# Tuning a minibinder against a helix-hairpin-helix protein

Our target was a helix-hairpin-helix DNA-binding motif class 1 domain-containing protein from unclassified Acidobacteriota.

Target sequence: MRVTAIVLLIINLNTASVQQLQSLPGIGPALARRIVDFREKNHGFKRVEELLAVPGISEKRWRAIRDKVEVTPVGGNQAGVSGPHSPPRLLCELCEEGNITE

Starting binder: SDNDSEETIREKVMQLISLADRIGEGSPEAEEHFERIRRSFSPRNQRFVRDFYISYRNASSSEAAARVILRLLDALLNDQ

Predicted structure:
């Protein structure tokens, strides 16, 4: 039951709760909430560097936490997904393509 | 207006990072959206955003990407 203790050293930015984020150095309740809010607005983090855009994440804080976080989905929790070979499904096809000439 | 709050500037930067990645993946919609955001800044800041894109696309490490992002944030937040 407590087999997951080893995984607690690396926090997944895309699945972590506000409470889990607070275990990171320099991350309090307000900053943790801001991280979650930015995650929701941007459909998840794709790189740890994106944290730098979050208000209150200084370069010093980013360096202190970058080795303690990752940006992967929750492994194996892919209800209805066939596997890692599935092509990305971009739903941004609602935007009409324009011809751009200089 | 010049006009953008700090929160708005940071949200735009977050969008620019995500869009830059998608442009590298070959998304024309991302390129158009990136340009729209870039044009929403003052003429002076539009140059910083263009320089950001060029540098970000050439960044080959996490540290290099972070440095490029910090440079953009510093330019946009201080040049308000």
């Amino acid at each position: 039951m407590r087999v997951t203790a080893i995984v607690l050293l690396i926090i997944n930015l895309n699945t972590a709760s506000v409470q889990q984020l607070q275990s990171l150095p320099g991350i309090g309740p307000a900053l943790a909430r801001r991280i979650v809010d930015f995650r929701e607005k941007n459909h998840g983090f794709k790189r740890v560097e994106e944290l730098l855009a979050v208000p209150g994440i200084s370069e010093k804080r980013w360096r202190a936490i970058r080795d303690k976080v990752e940006v992967t989905p929750v492994g194996g929790n892919q209800a209805g997904v066939s596997g890692p070979h599935s092509p990305p499904r971009l739903l941004c096809e609602l935007c009409e393509e324009g011809n751009i000439t200089e | 207006s010049d006009n953008d709050s700090e929160e708005t500037i940071r949200e735009k930067v977050m969008q620019l990072i995500s869009l830059a990645d998608r442009i590298g993946e070959g998304s024309p919609e991302a390129e158009e959206h990136f340009e729209r955001i870039r044009r929403s800044f003052s003429p002076r800041n539009q140059r910083f955003v263009r320089d950001f894109y060029i540098s970000y696309r050439n960044a080959s490490s996490s540290e290099a990407a972070a440095r490029v992002i910090l440079r953009l944030l510093d330019a946009l937040l201080n040049d308000q």

Every structure and binding outcome here was computed rather than measured.

## Variant 1

We began with three binder mutations: valine 13 to methionine, glutamate 32 to tyrosine and serine 62 to tyrosine. The computed result was far weaker binding. Ser62 had hydrogen-bonded to the target's Glu49 and Arg66, where a bulky ring may not have fitted. With no reliable model of the new complex, that remained a guess.

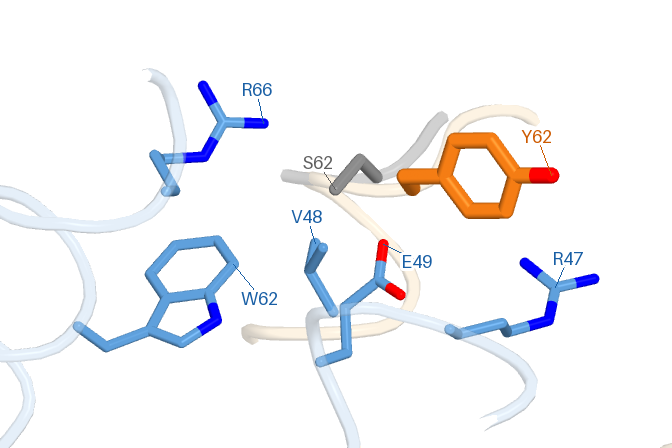
Serine 62 to tyrosine on the earlier pose, near Glu49 and Arg66, with the old side chain gray, the new orange and target residues blue. Throughout, dashed lines are the polar contacts of just the one model drawn; a bond that most other predictions lack is treated as absent in the text.

## Variant 2

What arginine 10 to methionine, arginine 22 to lysine and leucine 70 to phenylalanine produced was much weaker predicted binding. Arg10 had rested on the target's Pro55, and Leu70 on its Leu52 and Glu59. The variant's placement was too uncertain to show what replaced those contacts.

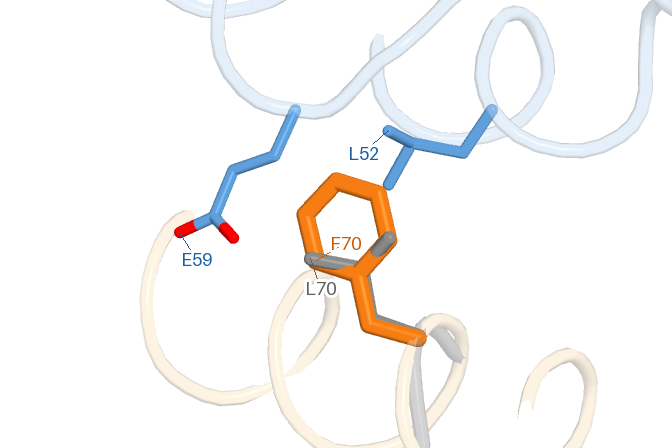
Leucine 70 to phenylalanine on the earlier pose, beside target Leu52 and Glu59.

## Variant 3

Relative to the parent sequence, serine 1 to proline, glutamate 35 to leucine and alanine 65 to arginine were predicted to favor complex formation. The binder shifted, and Arg65 formed a salt bridge with target Glu49, which alanine had only packed against, despite lying near the like-charged target Arg47. Leu35 found hydrophobic partners in the target's Leu90 and Leu94, while Pro1 made no lasting contact. We carried all three forward.

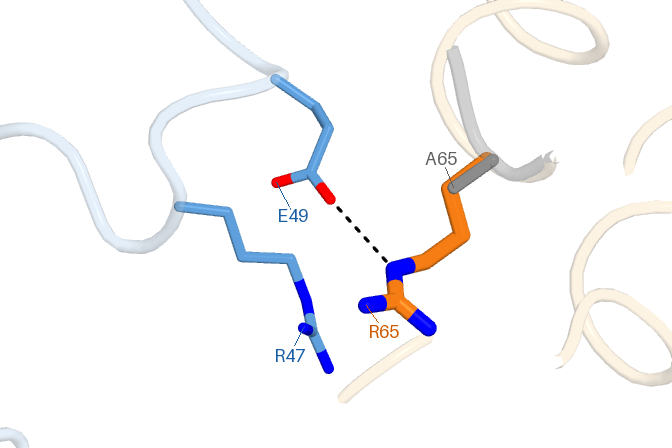
Alanine 65 to arginine near target Arg47 and Glu49, with the old binder laid onto the new pose.

## Variant 4

When we introduced glutamate 11 to glutamine and alanine 66 to glycine, the model showed looser binding. Neutral Gln11 still touched target Lys41, but the salt bridge was gone. Gly66 lacked the methyl group that had sat against target Trp62, and glycine also tends to destabilize helices. Either loss could have mattered.

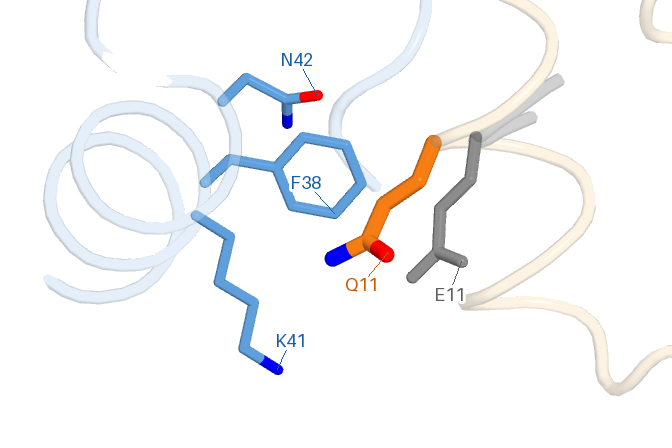
Glutamate 11 to glutamine beside target Phe38, Lys41 and Asn42.

## Variant 5

With arginine 38 to lysine and arginine 47 to serine, predicted binding resembled that of the parent sequence, which we kept. Lys38 stayed against target Leu94 but lost arginine's salt bridge to target Glu97, suggesting that this bridge was dispensable. The binder's Arg47 had scarcely reached the target anyway.

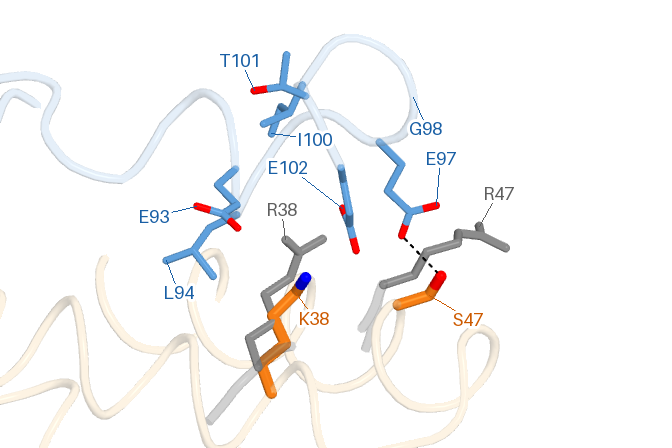
Arginine 38 to lysine and arginine 47 to serine, with target Leu94, Glu97 and Glu102.

## Variant 6

For methionine 14 to valine and glutamate 31 to alanine, we computed essentially unaltered binding. Shorter Val14 held on to the target's Phe38 and Asn42 but let go of Phe45, Glu50 and Ala53. Ala31 traded a salt bridge with target Arg89 for packing on Pro88 and Leu91. Neither mutation was adopted here.

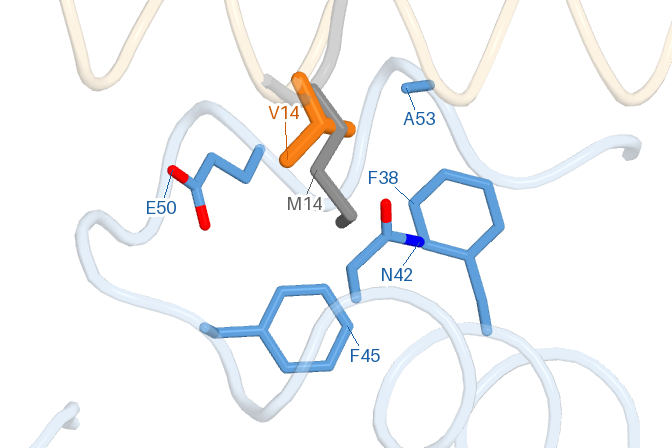
Methionine 14 to valine among target Phe38, Asn42, Phe45, Glu50 and Ala53.

## Variant 7

What aspartate 21 to tyrosine, glutamate 25 to aspartate and arginine 57 to leucine gave us was little change in predicted binding. Tyr21 lay against the target's Lys46 and Arg47, perhaps making up for aspartate's lost salt bridge to Arg47. The other two positions hardly engaged the target, and the parent sequence stayed.

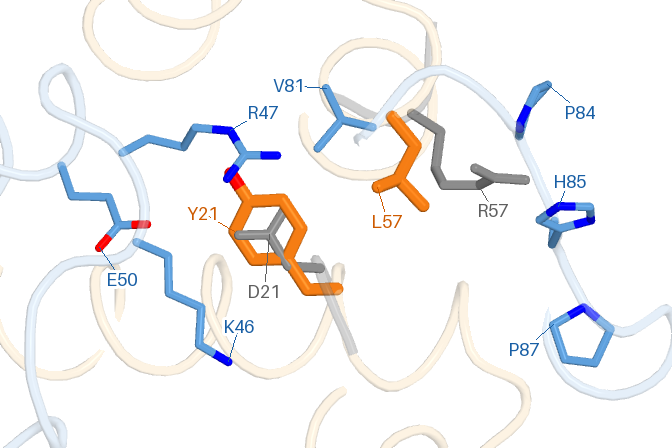
Aspartate 21 to tyrosine and arginine 57 to leucine, with target Lys46, Arg47, Pro84 and His85.

## Variant 8

Against the parent sequence, glutamate 11 to histidine, glutamate 63 to tryptophan and arginine 65 to tyrosine seemed, in the model, to disfavor the complex. Each ring packed on the target, but the salt bridges to its Lys41, Arg63 and Glu49, respectively, disappeared. Packing apparently could not replace that much charge pairing.

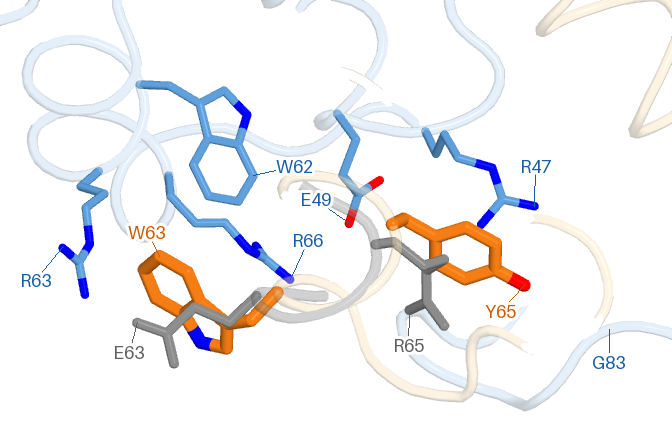
Arginine 65 to tyrosine and glutamate 63 to tryptophan, with target Arg47, Glu49, Trp62 and Arg63.

## Variant 9

When we combined methionine 14 to valine with serine 18 to arginine, we saw tighter predicted binding. Serine had only grazed the target. Arg18 hydrogen-bonded to the backbone of target Asn42 and Gly44, lay along Lys46 and formed a salt bridge with Glu50. Val14 again touched less than methionine had, and since it had appeared in a neutral variant, the arginine was the likelier contributor. Both entered the parent sequence.

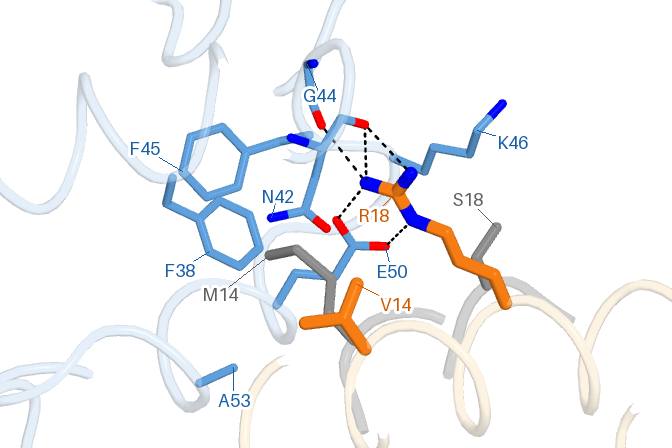
Methionine 14 to valine and serine 18 to arginine, with target Phe38, Asn42, Gly44, Lys46 and Glu50.

## Variant 10

With glutamate 7 to aspartate and arginine 10 to lysine, predicted binding trailed that of the parent sequence. Notice that both charges were preserved. Yet shorter Asp7 no longer reached target Lys41, and Lys10 lost arginine's hydrogen bond to the target's Ala53 backbone and its packing on Pro55. Reach and shape evidently mattered too.

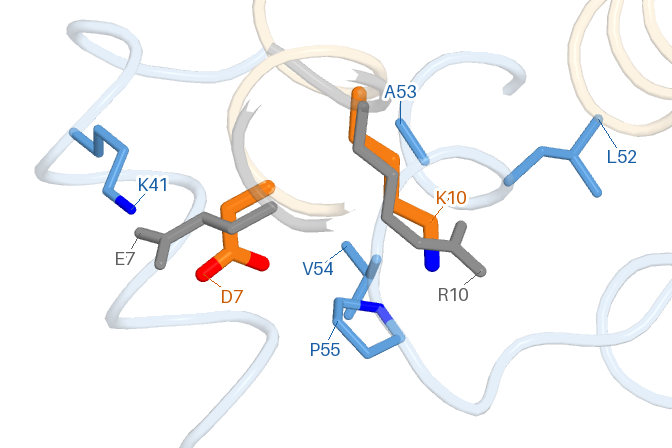
Arginine 10 to lysine and glutamate 7 to aspartate, with target Lys41, Ala53 and Pro55.

## Variant 11

For arginine 18 to alanine and tyrosine 56 to phenylalanine, the calculation gave weaker binding. Ala18 could supply neither the backbone hydrogen bonds nor the bridge to target Glu50. Phe56 lacked the hydroxyl that had bonded to target Arg47. The binder also moved, so we could not divide the cost between them.

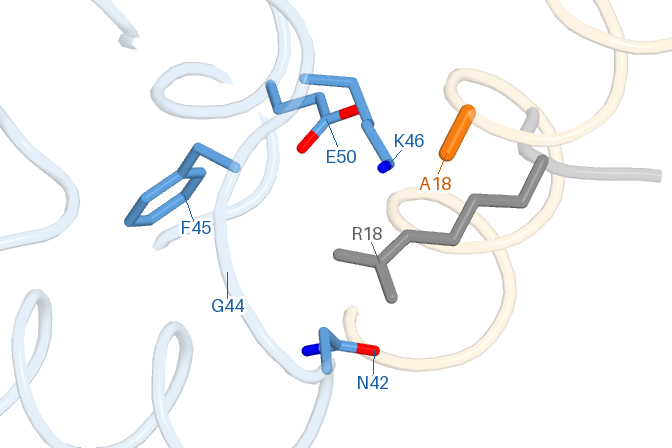
Arginine 18 to alanine near target Asn42, Gly44, Lys46 and Glu50.

## Variant 12

What isoleucine 23 to leucine and leucine 73 to phenylalanine produced was weaker modelled binding. Phe73 kept leucine's contact with target Leu52 and added Ala53, while position 23 lost only a faint touch on target Pro88 and Leu91. The contacts offered no clear explanation.

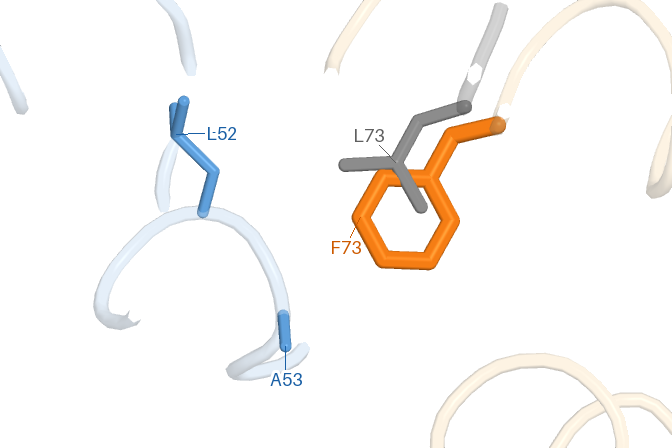
Leucine 73 to phenylalanine beside target Leu52 and Ala53.

## Variant 13

Compared with the parent sequence, glutamate 31 to tyrosine and leucine 70 to alanine were predicted to favor the complex. Tyr31 settled on target Leu91, a hydrophobic surface that glutamate had merely brushed. Ala70 largely withdrew from target Leu52 and Glu59, possibly allowing the repositioning we saw. The pair became part of the parent sequence.

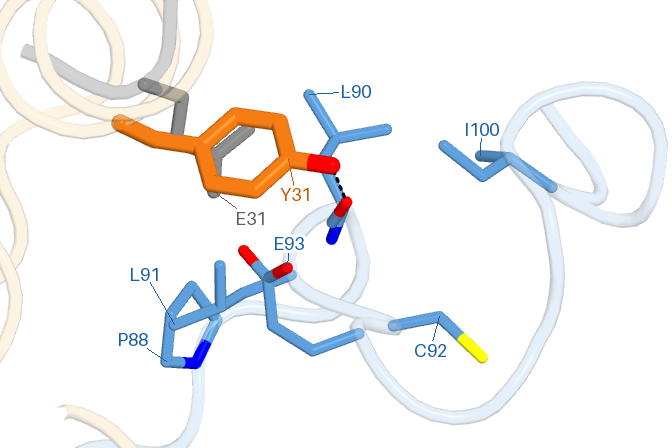
Glutamate 31 to tyrosine near target Pro88, Leu90 and Leu91.

## Variant 14

When we introduced leucine 35 to lysine, arginine 57 to isoleucine and alanine 66 to phenylalanine, predicted binding became far looser. Lys35 turned packing on target Glu93 into a salt bridge, and Ile57 made only glancing contact. Phe66 spread from target Trp62 onto Leu52 and Glu59. Added contacts would hardly explain such a drop, but the ring may have crowded this site, since the binder shifted.

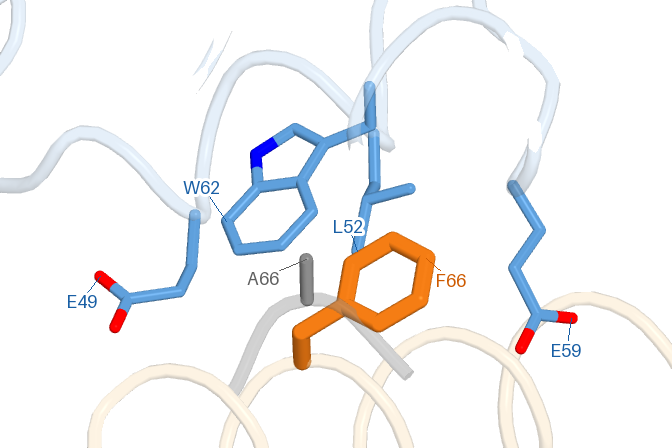
Alanine 66 to phenylalanine among target Glu49, Leu52, Glu59 and Trp62.

## Variant 15

With aspartate 21 to glutamine, arginine 50 to tyrosine and isoleucine 69 to tryptophan, predicted binding fell far behind the parent sequence. Gln21 replaced the salt bridge to target Arg47 with a hydrogen bond, and Tyr50 found no steady partner. Trp69 lost isoleucine's contact with target Leu52. Its bulk may have displaced the binder, whose Tyr56 and Ser62 both lost their hydrogen bonds to the target.

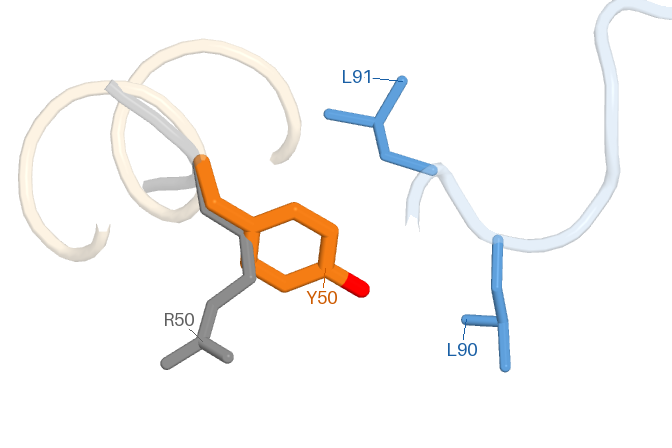
Arginine 50 to tyrosine near target Leu90 and Leu91, with the old binder laid onto the new pose.

## Variant 16

For valine 14 to tyrosine, tyrosine 53 to isoleucine and arginine 65 to tryptophan, we computed much weaker binding. Tyr14 covered more of the target around Phe38, and Ile53 reached target Leu91 and Leu94. But Trp65 could not pair with the charge of target Glu49, and the shifted binder lost Tyr56's hydrogen bond and Tyr31's packing. Those losses presumably outweighed the gains.

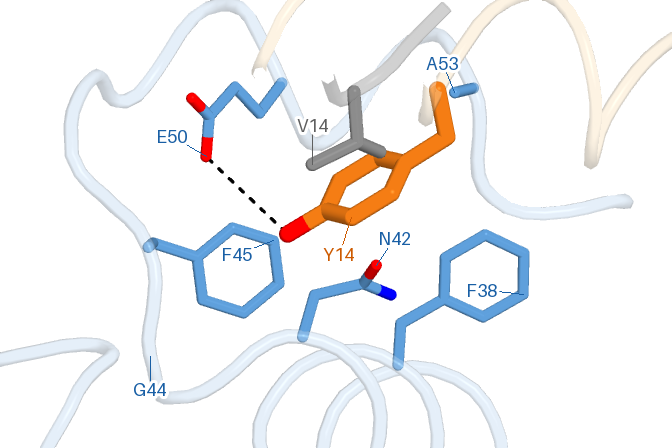
Valine 14 to tyrosine among target Phe38, Asn42, Glu50 and Ala53.

## Variant 17

What arginine 18 to methionine and isoleucine 23 to lysine yielded was far weaker predicted binding. Methionine was long but lacked arginine's charge and hydrogen-bond donors, so the links to target Asn42, Gly44 and Glu50 vanished. Meanwhile the binder moved, and Lys23 lay against target Arg47, probably an unfavorable meeting of positive charges.

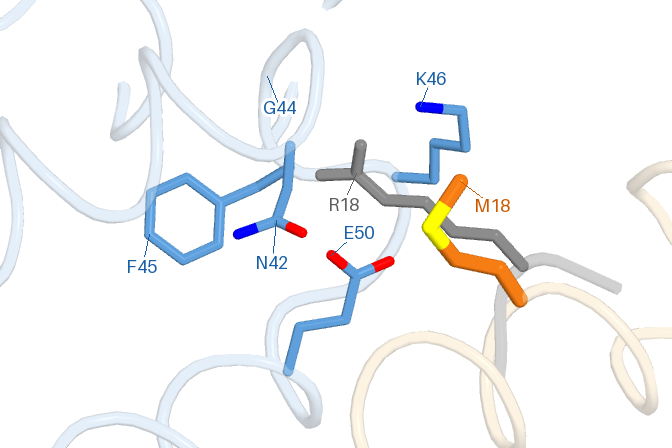
Arginine 18 to methionine near target Asn42, Gly44, Lys46 and Glu50.

## Variant 18

Relative to the parent sequence, arginine 10 to glutamate, glutamate 63 to tyrosine and arginine 65 to phenylalanine were predicted to disfavor the complex. Glu10 could not donate a hydrogen bond to the target's Ala53 backbone, and Phe65 gave up the bridge to target Glu49. The binder's Glu7 also parted from target Lys41. Tyr63's packing on target Trp62 and Arg63 apparently did not compensate.

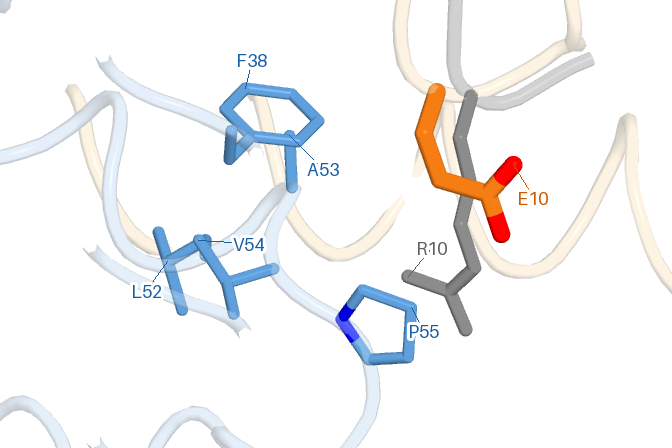
Arginine 10 to glutamate near target Phe38, Ala53 and Pro55.

## Variant 19

When we introduced isoleucine 23 to tyrosine, tyrosine 53 to asparagine and alanine 70 to isoleucine, the model indicated looser binding. Neither Tyr23 nor Asn53 engaged the target. Ile70 restored packing on target Leu52 and Glu59, yet the binder shifted and its Tyr31 left target Leu91. Position 70 may have been better left small.

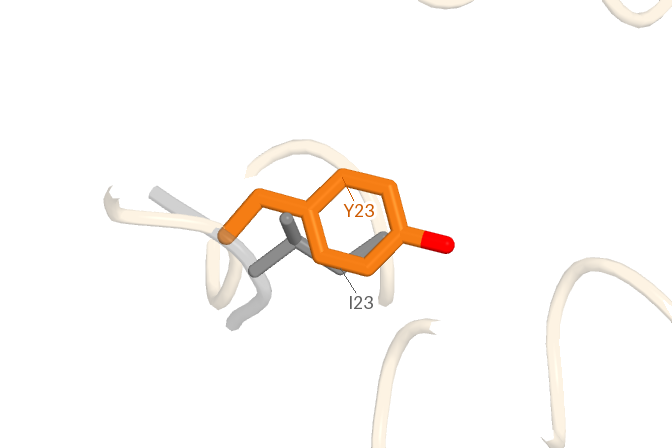
Isoleucine 23 to tyrosine, with the old binder laid onto the new pose and no target residue close enough to draw.

## What this target wanted

Our best design was variant 13, with a confidently modelled interface and far better predicted binding than the start.

Final binder: PDNDSEETIREKVVQLIRLADRIGEGSPEAYEHFLRIRRSFSPRNQRFVRDFYISYRNASSSEARARVIARLLDALLNDQ

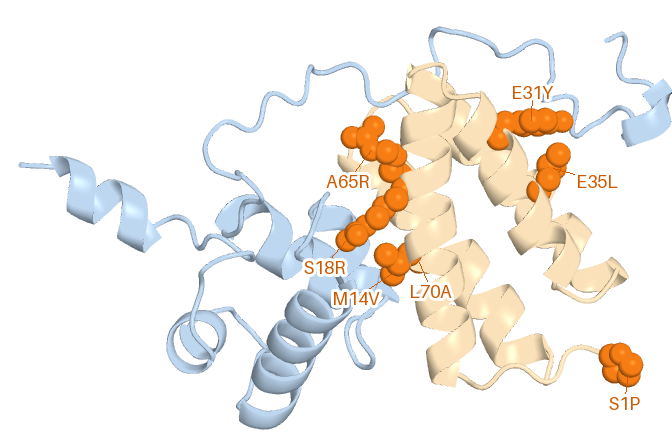
The final complex, target pale blue and binder pale orange, with side chains that differ from the start as orange spheres.

Because mutations came in groups, each lesson was an inference. The predictions favored long, well-matched charged side chains on the binder: Glu7 and Glu11 for target Lys41, Arg65 for target Glu49, and Arg18 for target Glu50 and the nearby backbone. They also favored Arg10 bonding to the target's Ala53 backbone, Tyr56 to its Arg47 and Ser62 to its Glu49. Binder position 21 accepted aspartate or tyrosine against target Arg47.

For packing, they favored valine or methionine at 14 on target Phe38, Tyr31 on target Leu91, Ala66 on target Trp62, and Ile69 and Leu73 on target Leu52, with alanine at 70.

They argued against shortening or neutralizing the charges at 7, 10, 11 and 18, putting lysine at 23, or placing aromatic rings at 14, 62, 65, 66, 69, 70 and 73. In these models, touching more of the target often failed to mean binding it better.